# Substitutions in a minibinder against a type III secretion system chaperone

The target was a type III secretion system chaperone from Pseudomonadota.

Target sequence: MNDHINRLLTDFGNALGLEGLALDENGYCCLSFDDVVVNIESVGDSSLVLLYSSLGVLSADAGPEACRRLLEANYFFHGTGGATIGLDGPTGGVAITRVVDAAGMEVLDWEAVIKAFVDAAESCAALFDAAPAAAAEAAAAPSRFEQFIRG

Starting binder sequence: MSRLRLEVYVLSNENVLRHYLREIDEKSRERFIRKIERIIERIERSGYAETYRGRIQLKALRKNLEILRNA

Co-folded model of the target and the binder:
Amino acid sequence: MNDHINRLLTDFGNALGLEGLALDENGYCCLSFDDVVVNIESVGDSSLVLLYSSLGVLSADAGPEACRRLLEANYFFHGTGGATIGLDGPTGGVAITRVVDAAGMEVLDWEAVIKAFVDAAESCAALFDAAPAAAAEAAAAPSRFEQFIRG
Amino acid sequence: MSRLRLEVYVLSNENVLRHYLREIDEKSRERFIRKIERIIERIERSGYAETYRGRIQLKALRKNLEILRNA
Repeated sequence: MNDHINRLLTDFGNALGLEGLALDENGYCCLSFDDVVVNIESVGDSSLVLLYSSLGVLSADAGPEACRRLLEANYFFHGTGGATIGLDGPTGGVAITRVVDAAGMEVLDWEAVIKAFVDAAESCAALFDAAPAAAAEAAAAPSRFEQFIRG
Repeated sequence: MSRLRLEVYVLSNENVLRHYLREIDEKSRERFIRKIERIIERIERSGYAETYRGRIQLKALRKNLEILRNA
């Protein structure tokens, strides 16, 4: 199944000017779209692909309203574009995840899935307090790599 | 992706990275290094680094960071 996933990734990368995009030896690759890091991982030998992005760490001082907003976004996927928001109890880490079946997908289907995932990650990251230091510097970085997506 | 004015970085794909190293200037390479360094720092600060997926992500980021630094 990795052959089909890799063909989708290669075609997707070519549309973005990223020649040779493929999963690594662990079945993994990641890209950033602005400040959103999209992790892409094959699920065993299946046609399933896991997408995931860290949205930040929920502050120890966060009140219940941040959690309510995250749950509201999860409700029937209204705020997540088909993805799921999860919280890692021990660390406070918040992630958005989505499993898709790559079987039968063409590159345009893949592009739509990625776009929806990035959009959801951006809007869901705004739902709670996160430690801002690295995100603030990333936001200030000039966009020299827009060349990757120039048509 | 009609809205592809987004800045896209290849964080973990060695083949793509080596291709772009032939075409980017030193200042762009330094910004890319700082981008990866900030992402690594965020992962390590969050405790995510101790998870299975965090370790995979860090390994891939550190591999590309080494390539960028040695270019």

All structures and binding effects described here were predicted computationally rather than measured.

## Design 1

The starting binder received Tyr9 to His, Ile39 to Leu and Tyr48 to Asp. Tyr9, in the binder's strand, had paired backbone to backbone with target Ser32. Ile39 in helix 2 had rested against target Val37, and the loop residue Tyr48 had grazed target Tyr52.

The design underperformed the starting sequence in silico, and its binding geometry could not be modelled reliably. Leucine branches differently from isoleucine and may have fitted target Val37 less well, but no substitution was tested alone.

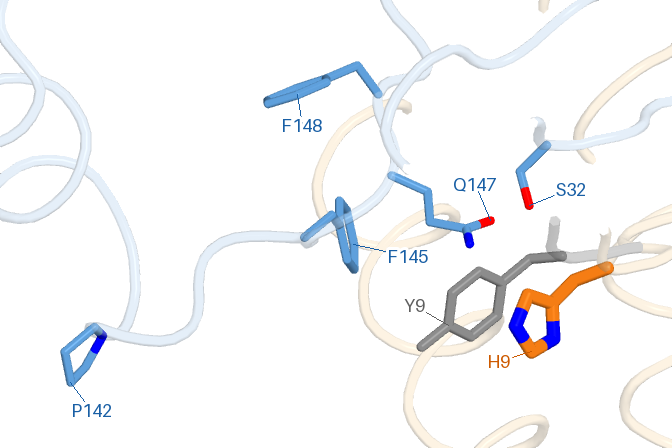
Binder Tyr9 to His is shown near target Ser32, Phe145 and Phe148, with the old side chain gray, the new one orange and target residues blue. Throughout, dashed lines are the polar contacts of just the one model drawn; the text goes by what most predictions agree on, which may be fewer bonds.

## Design 2

Binder substitutions Leu11 to Phe, Asn13 to Ser and Gln57 to Leu were combined. Leu11, just past the strand, had shared a backbone hydrogen bond with target Cys30 and nestled among target Cys30, Leu31, Ser32 and Val37. Asn13 had contacted target Leu21 and the Ala22 backbone, while Gln57 in helix 3 had hydrogen-bonded to target Asn39.

These changes were predicted to impair binding. No dependable complex emerged. Phenylalanine may have crowded a site suited to leucine, and a leucine side chain at position 57 cannot hydrogen-bond.

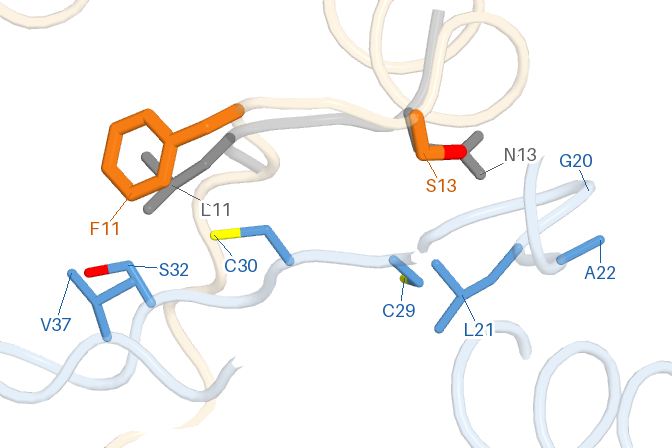
Binder Leu11 to Phe and Asn13 to Ser are shown with target Leu21, Ala22, Cys30 and Val37.

## Design 3

This binder carried Leu11 to Trp and, in helix 2, Lys35 to Phe and Arg45 to Glu. Leu11 had occupied the site around target Cys30 and Val37. Lys35 had formed a salt bridge with target Asp35 and a hydrogen bond to the target Asp34 backbone, whereas Arg45 had only brushed target Ala133.

The combination was expected to hurt binding, so the starting binder remained the parent sequence. Placement on the target was uncertain. Tryptophan may have been too large, and phenylalanine offered no polar partner for the target's acidic loop.

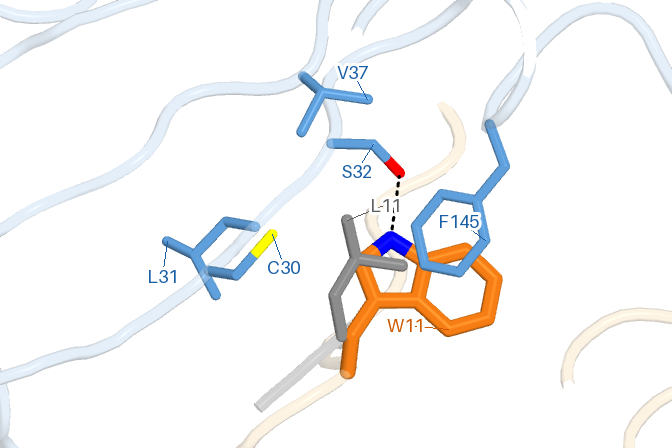
Binder Leu11 to Trp is shown among target Cys30, Leu31, Ser32 and Val37.

## Design 4

The binder substitutions were Lys35 to His and Lys63 to Pro. Lys35 had engaged target Asp34 and Asp35, while Lys63 in helix 3 had made no persistent target contact.

The pair was predicted to boost binding greatly, and this design became the parent sequence. His35 gave up the salt bridge but kept the hydrogen bond to the target Asp34 backbone and added one to target Ser32. The binder shifted, bringing its Ser12 and Leu61 against target Cys30 and taking its Val16 off target Leu21. Histidine, compact and able to donate or accept hydrogen bonds, may have suited this polar site. Pro63 made no lasting contact, but proline disrupts helices and could have contributed to the shift, so the credit could not be divided.

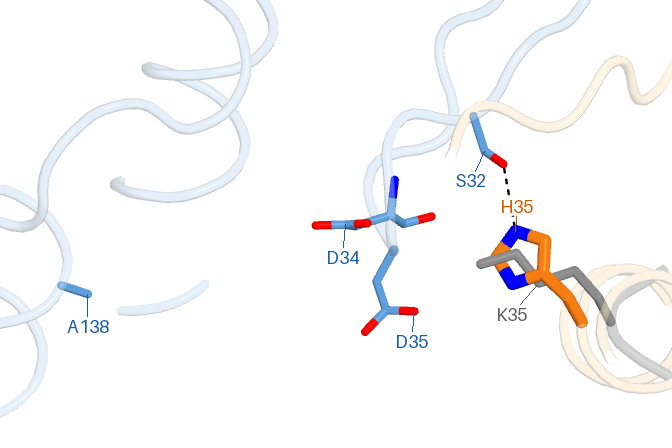
Binder Lys35 to His is shown beside target Ser32, Asp34 and Asp35.

## Design 5

Arg3 to Ser, Asn13 to His and Tyr48 to Trp altered the binder's loops. In the parent sequence, Arg3 had no stable partner, Asn13 lightly touched target Gly20 and Ala22, and Tyr48 skimmed target Tyr52.

In silico, the design underperformed by a wide margin. His13 lay against target Ala22 and Asp24 and hydrogen-bonded to the former's backbone, while Trp48 only grazed target Ser54, Val57 and Gly93. The binder moved, its Ser12 meeting target Tyr28 and its Val16 leaving target Leu18 and Gly20. That lost packing may have outweighed the gains.

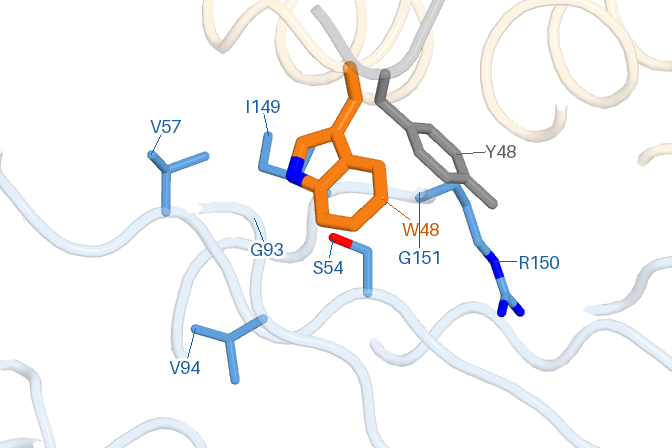
Binder Tyr48 to Trp is shown near target Ser54, Val57 and Gly93.

## Design 6

Val10 to Phe and His35 to Leu were introduced into the binder. Val10, in the strand, had packed against target Leu18 and Leu31, and His35 had hydrogen-bonded to target Ser32 and Asp34.

Binding was predicted to diminish sharply, and no reliable bound arrangement was found. Phenylalanine may have overfilled the space by the target leucines, while Leu35 could not reproduce histidine's side-chain hydrogen bonds.

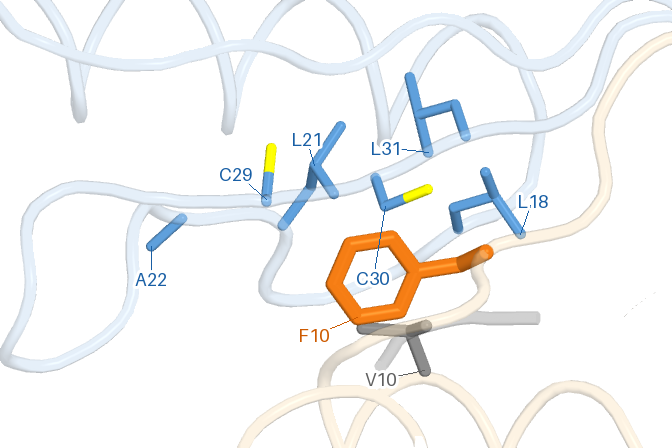
Binder Val10 to Phe is shown with target Leu18, Leu21 and Leu31.

## Design 7

This design paired Glu7 to Trp with Leu11 to Ile, on either side of the binder's strand. Their backbones had hydrogen-bonded to target Asp34 and Cys30, respectively, with the Leu11 side chain reaching target Val37.

The substitutions were expected to hurt binding severely. The complex could not be modelled with confidence. A bulky ring at one end or a beta-branched residue at the other might have disturbed strand pairing.

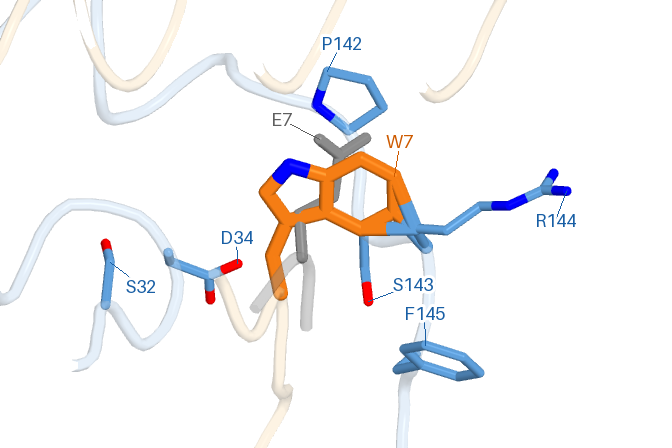
Binder Glu7 to Trp is shown near target Ser32, Asp34 and Arg144.

## Design 8

The binder received Leu4 to Ala, Glu7 to Asp and Tyr9 to Trp. Leu4 had lacked a consistent contact, whereas Glu7 and Tyr9 had paired through their backbones with target Asp34 and Ser32.

This design substantially underperformed the parent sequence in silico. The backbone bonds survived, and binder His35 gained packing against target Ser32. Asp7 placed its negative charge near target Asp34, suggesting some repulsion, but the contacts did not fully explain so large a loss.

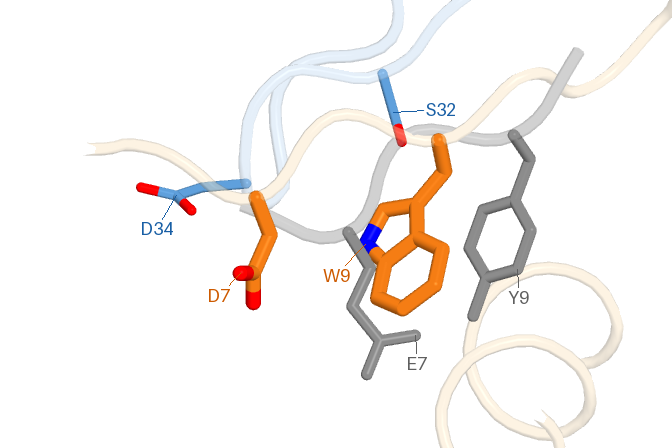
Binder Glu7 to Asp and Tyr9 to Trp are shown with target Ser32 and Asp34.

## Design 9

Arg5 to Tyr, Leu6 to Glu and Val8 to Ile spanned the binder's N-terminal loop and strand. Arg5 had contacted target Gly151, Leu6 had lain against target Asp34 and Phe148, and Val8 against target Leu16 and Phe33.

Together they were predicted to impair binding markedly. In a shifted complex, Tyr5 packed against target Phe33, Asp34 and Val118 and hydrogen-bonded to target Asp119, while Ile8 retained valine's partners. Glu6 made only a backbone hydrogen bond to target Asp34, and binder Leu61 left target Cys30. Lost leucine packing and an added acid near an acidic loop were plausible costs.

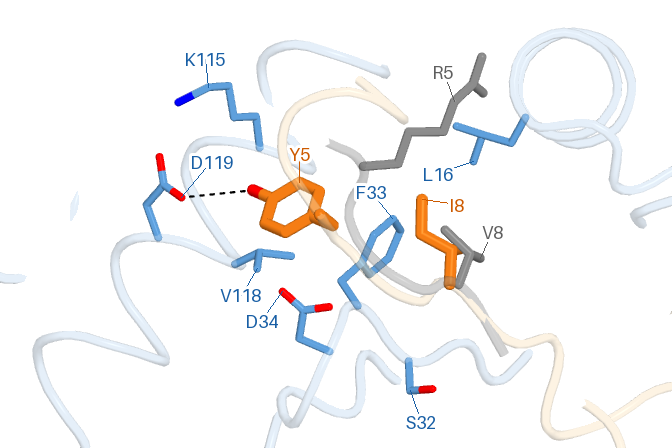
Binder Arg5 to Tyr and Val8 to Ile are shown with target Leu16, Phe33, Val118 and Asp119, the old binder superposed on the new pose.

## Design 10

Binder Leu11 to His was combined with Ser46 to Phe. Leu11 had filled the site formed by target Cys30, Leu31, Ser32 and Val37, and the loop residue Ser46 had just reached target Val57.

A large drop in binding was predicted, with no trustworthy placement of the binder. Every design replacing Leu11 had underperformed, which suggested a preference for leucine's shape and hydrophobicity, although each carried other substitutions.

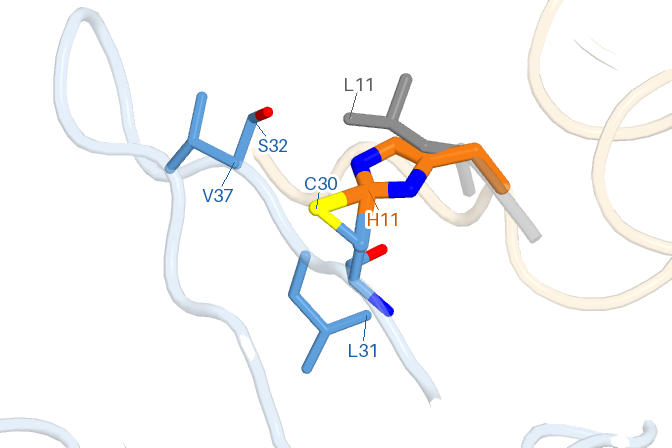
Binder Leu11 to His is shown among target Cys30, Leu31, Ser32 and Val37.

## Design 11

The binder changes were Gly47 to Pro in a loop and Arg53 to Glu in helix 3. Gly47 had brushed target Thr91. Arg53 had formed a salt bridge with target Glu41 and leaned on target Tyr52.

The pair was expected to hurt binding considerably. Pro47 packed against target Val57 and Thr91, and Glu53 still touched target Tyr52, but the salt bridge disappeared. The binder shifted, separating its Val16 from target Leu18 and its Leu61 from target Cys30. Charge reversal near target Glu41 was a likely cause, though proline may also have strained the loop.

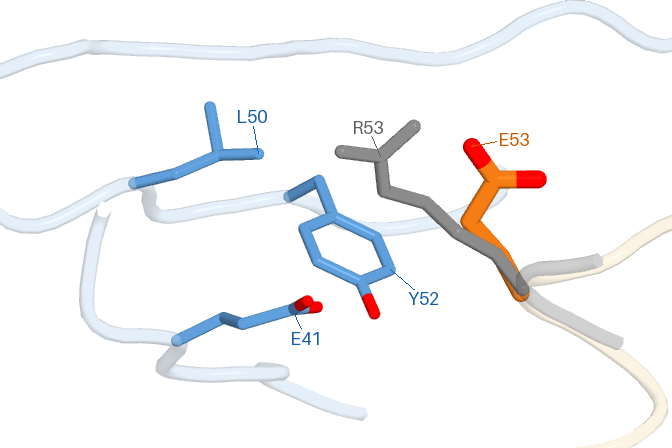
Binder Arg53 to Glu is shown beside target Glu41, Leu50 and Tyr52.

## Design 12

This binder carried Leu6 to Asn, His35 to Tyr and Arg53 to Phe. Leu6 had touched target Asp34 and Phe148, His35 target Ser32 and Asp34, and Arg53 target Glu41 and Tyr52.

It underperformed heavily in silico, and its position on the target was unresolved. Phenylalanine could not pair with the charge of target Glu41, tyrosine may have been too long to mimic histidine, and asparagine offered less nonpolar surface than leucine.

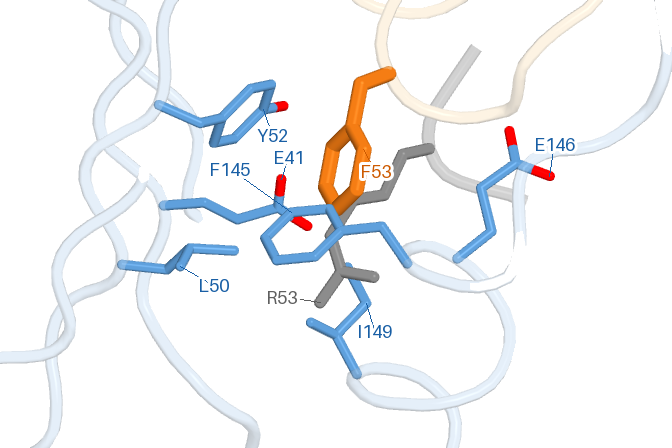
Binder Arg53 to Phe is shown with target Glu41, Leu50 and Tyr52.

## Design 13

Leu4 to Ile, Glu7 to Ile and Ile39 to Gly were made together in the binder. Leu4 had no regular partner, Glu7 had paired with target Asp34, and Ile39 had covered target Val37.

The set was predicted to diminish binding greatly and yielded no well-defined complex. Glycine removed the side chain facing target Val37 and may have destabilized helix 2, although its effect was not isolated.

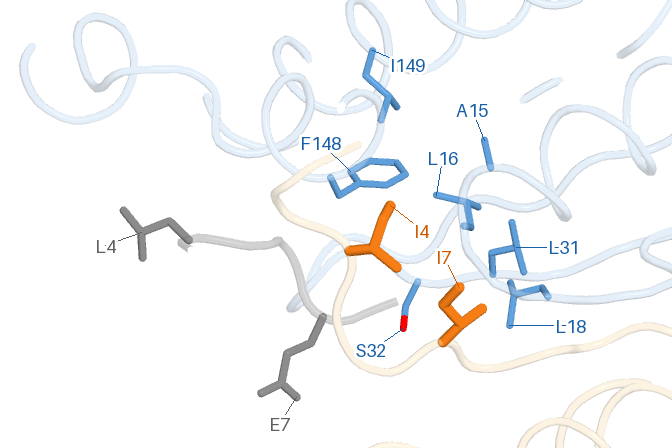
Binder Glu7 to Ile and Leu4 to Ile are shown with target Leu16, Leu18, Leu31 and Ser32, the variant superposed on the earlier design's pose.

## Design 14

Binder loop substitutions Leu6 to Gln and Ser12 to Phe were combined. Leu6 had rested on target Asp34 and Phe148. Ser12 had sat against target Cys30, hydrogen-bonding to its backbone through both main chain and side chain.

Binding was predicted to be strongly impaired, and the new contacts could not be established. Phenylalanine lacks serine's hydroxyl, and its bulk may have kept the backbones apart.

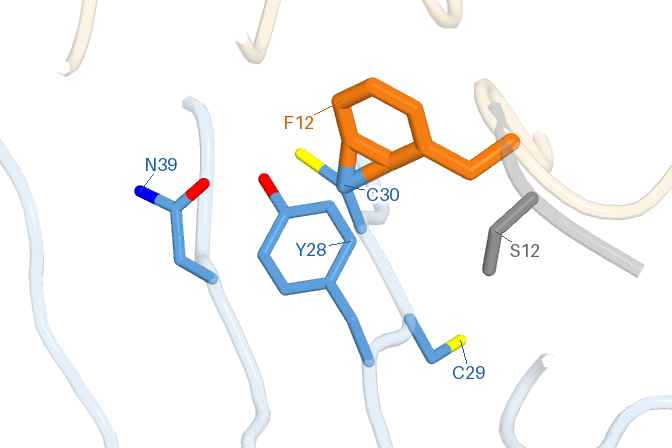
Binder Ser12 to Phe is shown near target Tyr28, Cys29, Cys30 and Asn39.

## Design 15

The binder received Leu4 to Glu, Glu23 to Arg and Ile56 to Lys. Neither Leu4 nor Glu23, in helix 1, had contacted the target consistently. Ile56 in helix 3 had packed against target Tyr28.

The design outperformed the parent sequence in silico and replaced it. Lys56 kept the packing against target Tyr28 and added a salt bridge to target Glu41. Arg23 hydrogen-bonded to the target Gly17 backbone, binder Val16 regained target Leu21, and Glu4 had no lasting partner. Lysine probably suited its site by offering a hydrocarbon stem to the ring and a positive tip to the acid, but the gain could not be assigned to it alone.

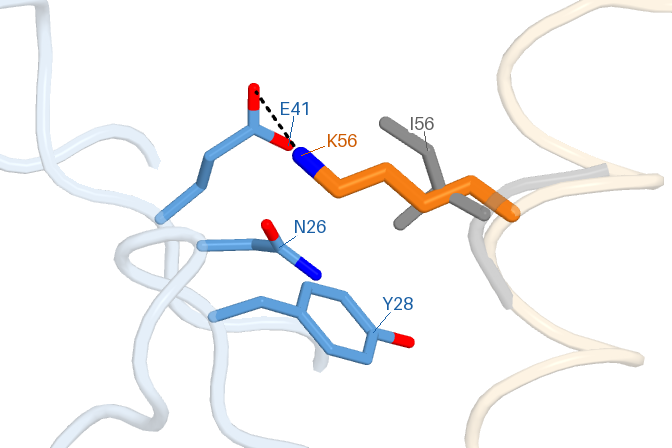
Binder Ile56 to Lys is shown with target Asn26, Tyr28 and Glu41.

## Design 16

Glu7 to Ser and His35 to Arg were introduced into the new parent sequence. Glu7 had hydrogen-bonded through its backbone to target Asp34, despite their neighbouring negative charges. His35 had bonded to target Ser32 and the Asp34 backbone.

These substitutions were expected to hurt binding greatly. No binding mode could be assigned reliably. Although both looked electrostatically favorable near an acidic loop, histidine's size and hydrogen-bond geometry may have mattered more than charge.

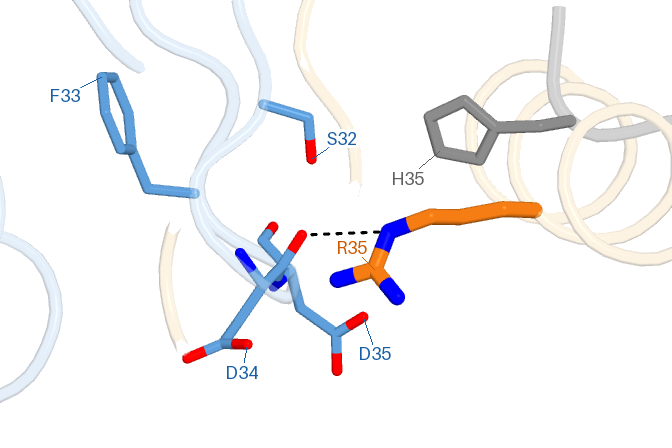
Binder His35 to Arg is shown beside target Ser32, Phe33, Asp34 and Asp35.

## Design 17

The binder substitutions were Met1 to Leu and Lys27 to Ala. The N-terminal Met1 had lain against target Lys115, while Lys27 in helix 2 had no persistent target contact.

The pair was predicted to diminish binding and was not kept. Leu1 retained target Lys115 and added target Phe33 and Ile114, while Ala27 gained no partner. These contacts did not explain the decline.

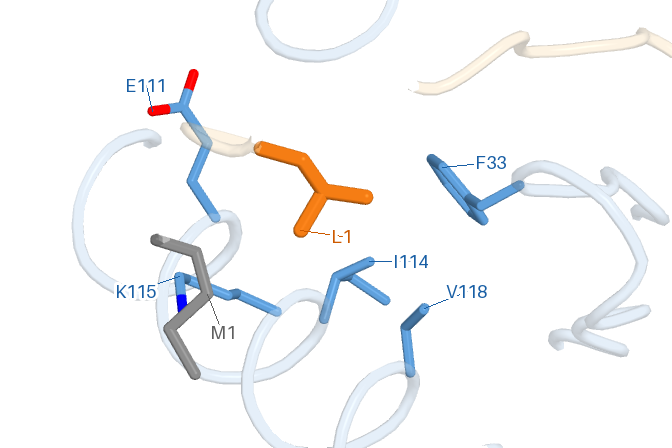
Binder Met1 to Leu is shown with target Phe33, Ile114 and Lys115, the old binder superposed on the new pose.

## Final design and predicted preferences

Design 15 was the best overall, far outperforming the starting binder in silico with a confidently modelled interface. It carried Leu4 to Glu, Glu23 to Arg, Lys35 to His, Ile56 to Lys and Lys63 to Pro.

Final binder sequence: MSRERLEVYVLSNENVLRHYLRRIDEKSRERFIRHIERIIERIERSGYAETYRGRKQLKALRPNLEILRNA

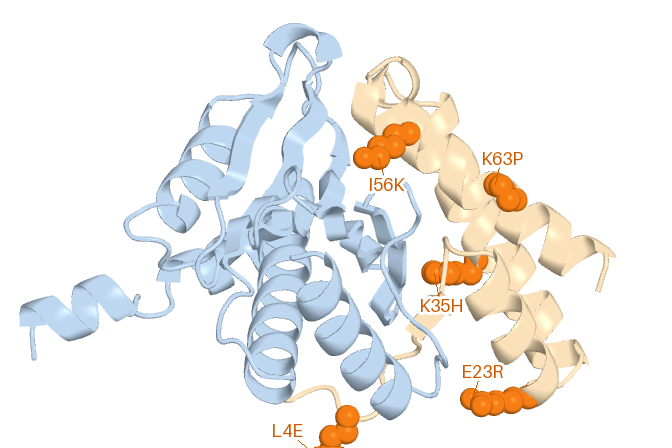
The final complex is shown with the target pale blue, the binder pale orange and side chains that differ from the start as orange spheres.

The predictions favored a binder whose residues 7 to 12 paired through the backbone with target Cys30, Ser32 and Asp34. Modest aliphatic side chains supported this pairing: Leu6 and Val8 against target Phe33, Val10 and Val16 against target Leu18, and Leu11 and Ile39 against target Val37.

Around that core, they favored compact hydrogen-bonding residues, with Ser12 at target Cys30 and His35 at target Ser32 and Asp34. Long, positive side chains suited binder positions 53 and 56, where they could reach target Glu41 while lying against target Tyr52 and Tyr28. Binder Arg23 and Gln57 added hydrogen bonds to target Gly17 and Asn39.

The predictions disfavored designs that put aromatic rings at binder positions 10 to 12, made position 6 polar, removed the positive charge at 53, or replaced Glu7, Leu11, His35 or Ile39. Extra peripheral packing did not ensure a predicted gain. Because substitutions were always made in groups, these preferences for individual positions remained inferences.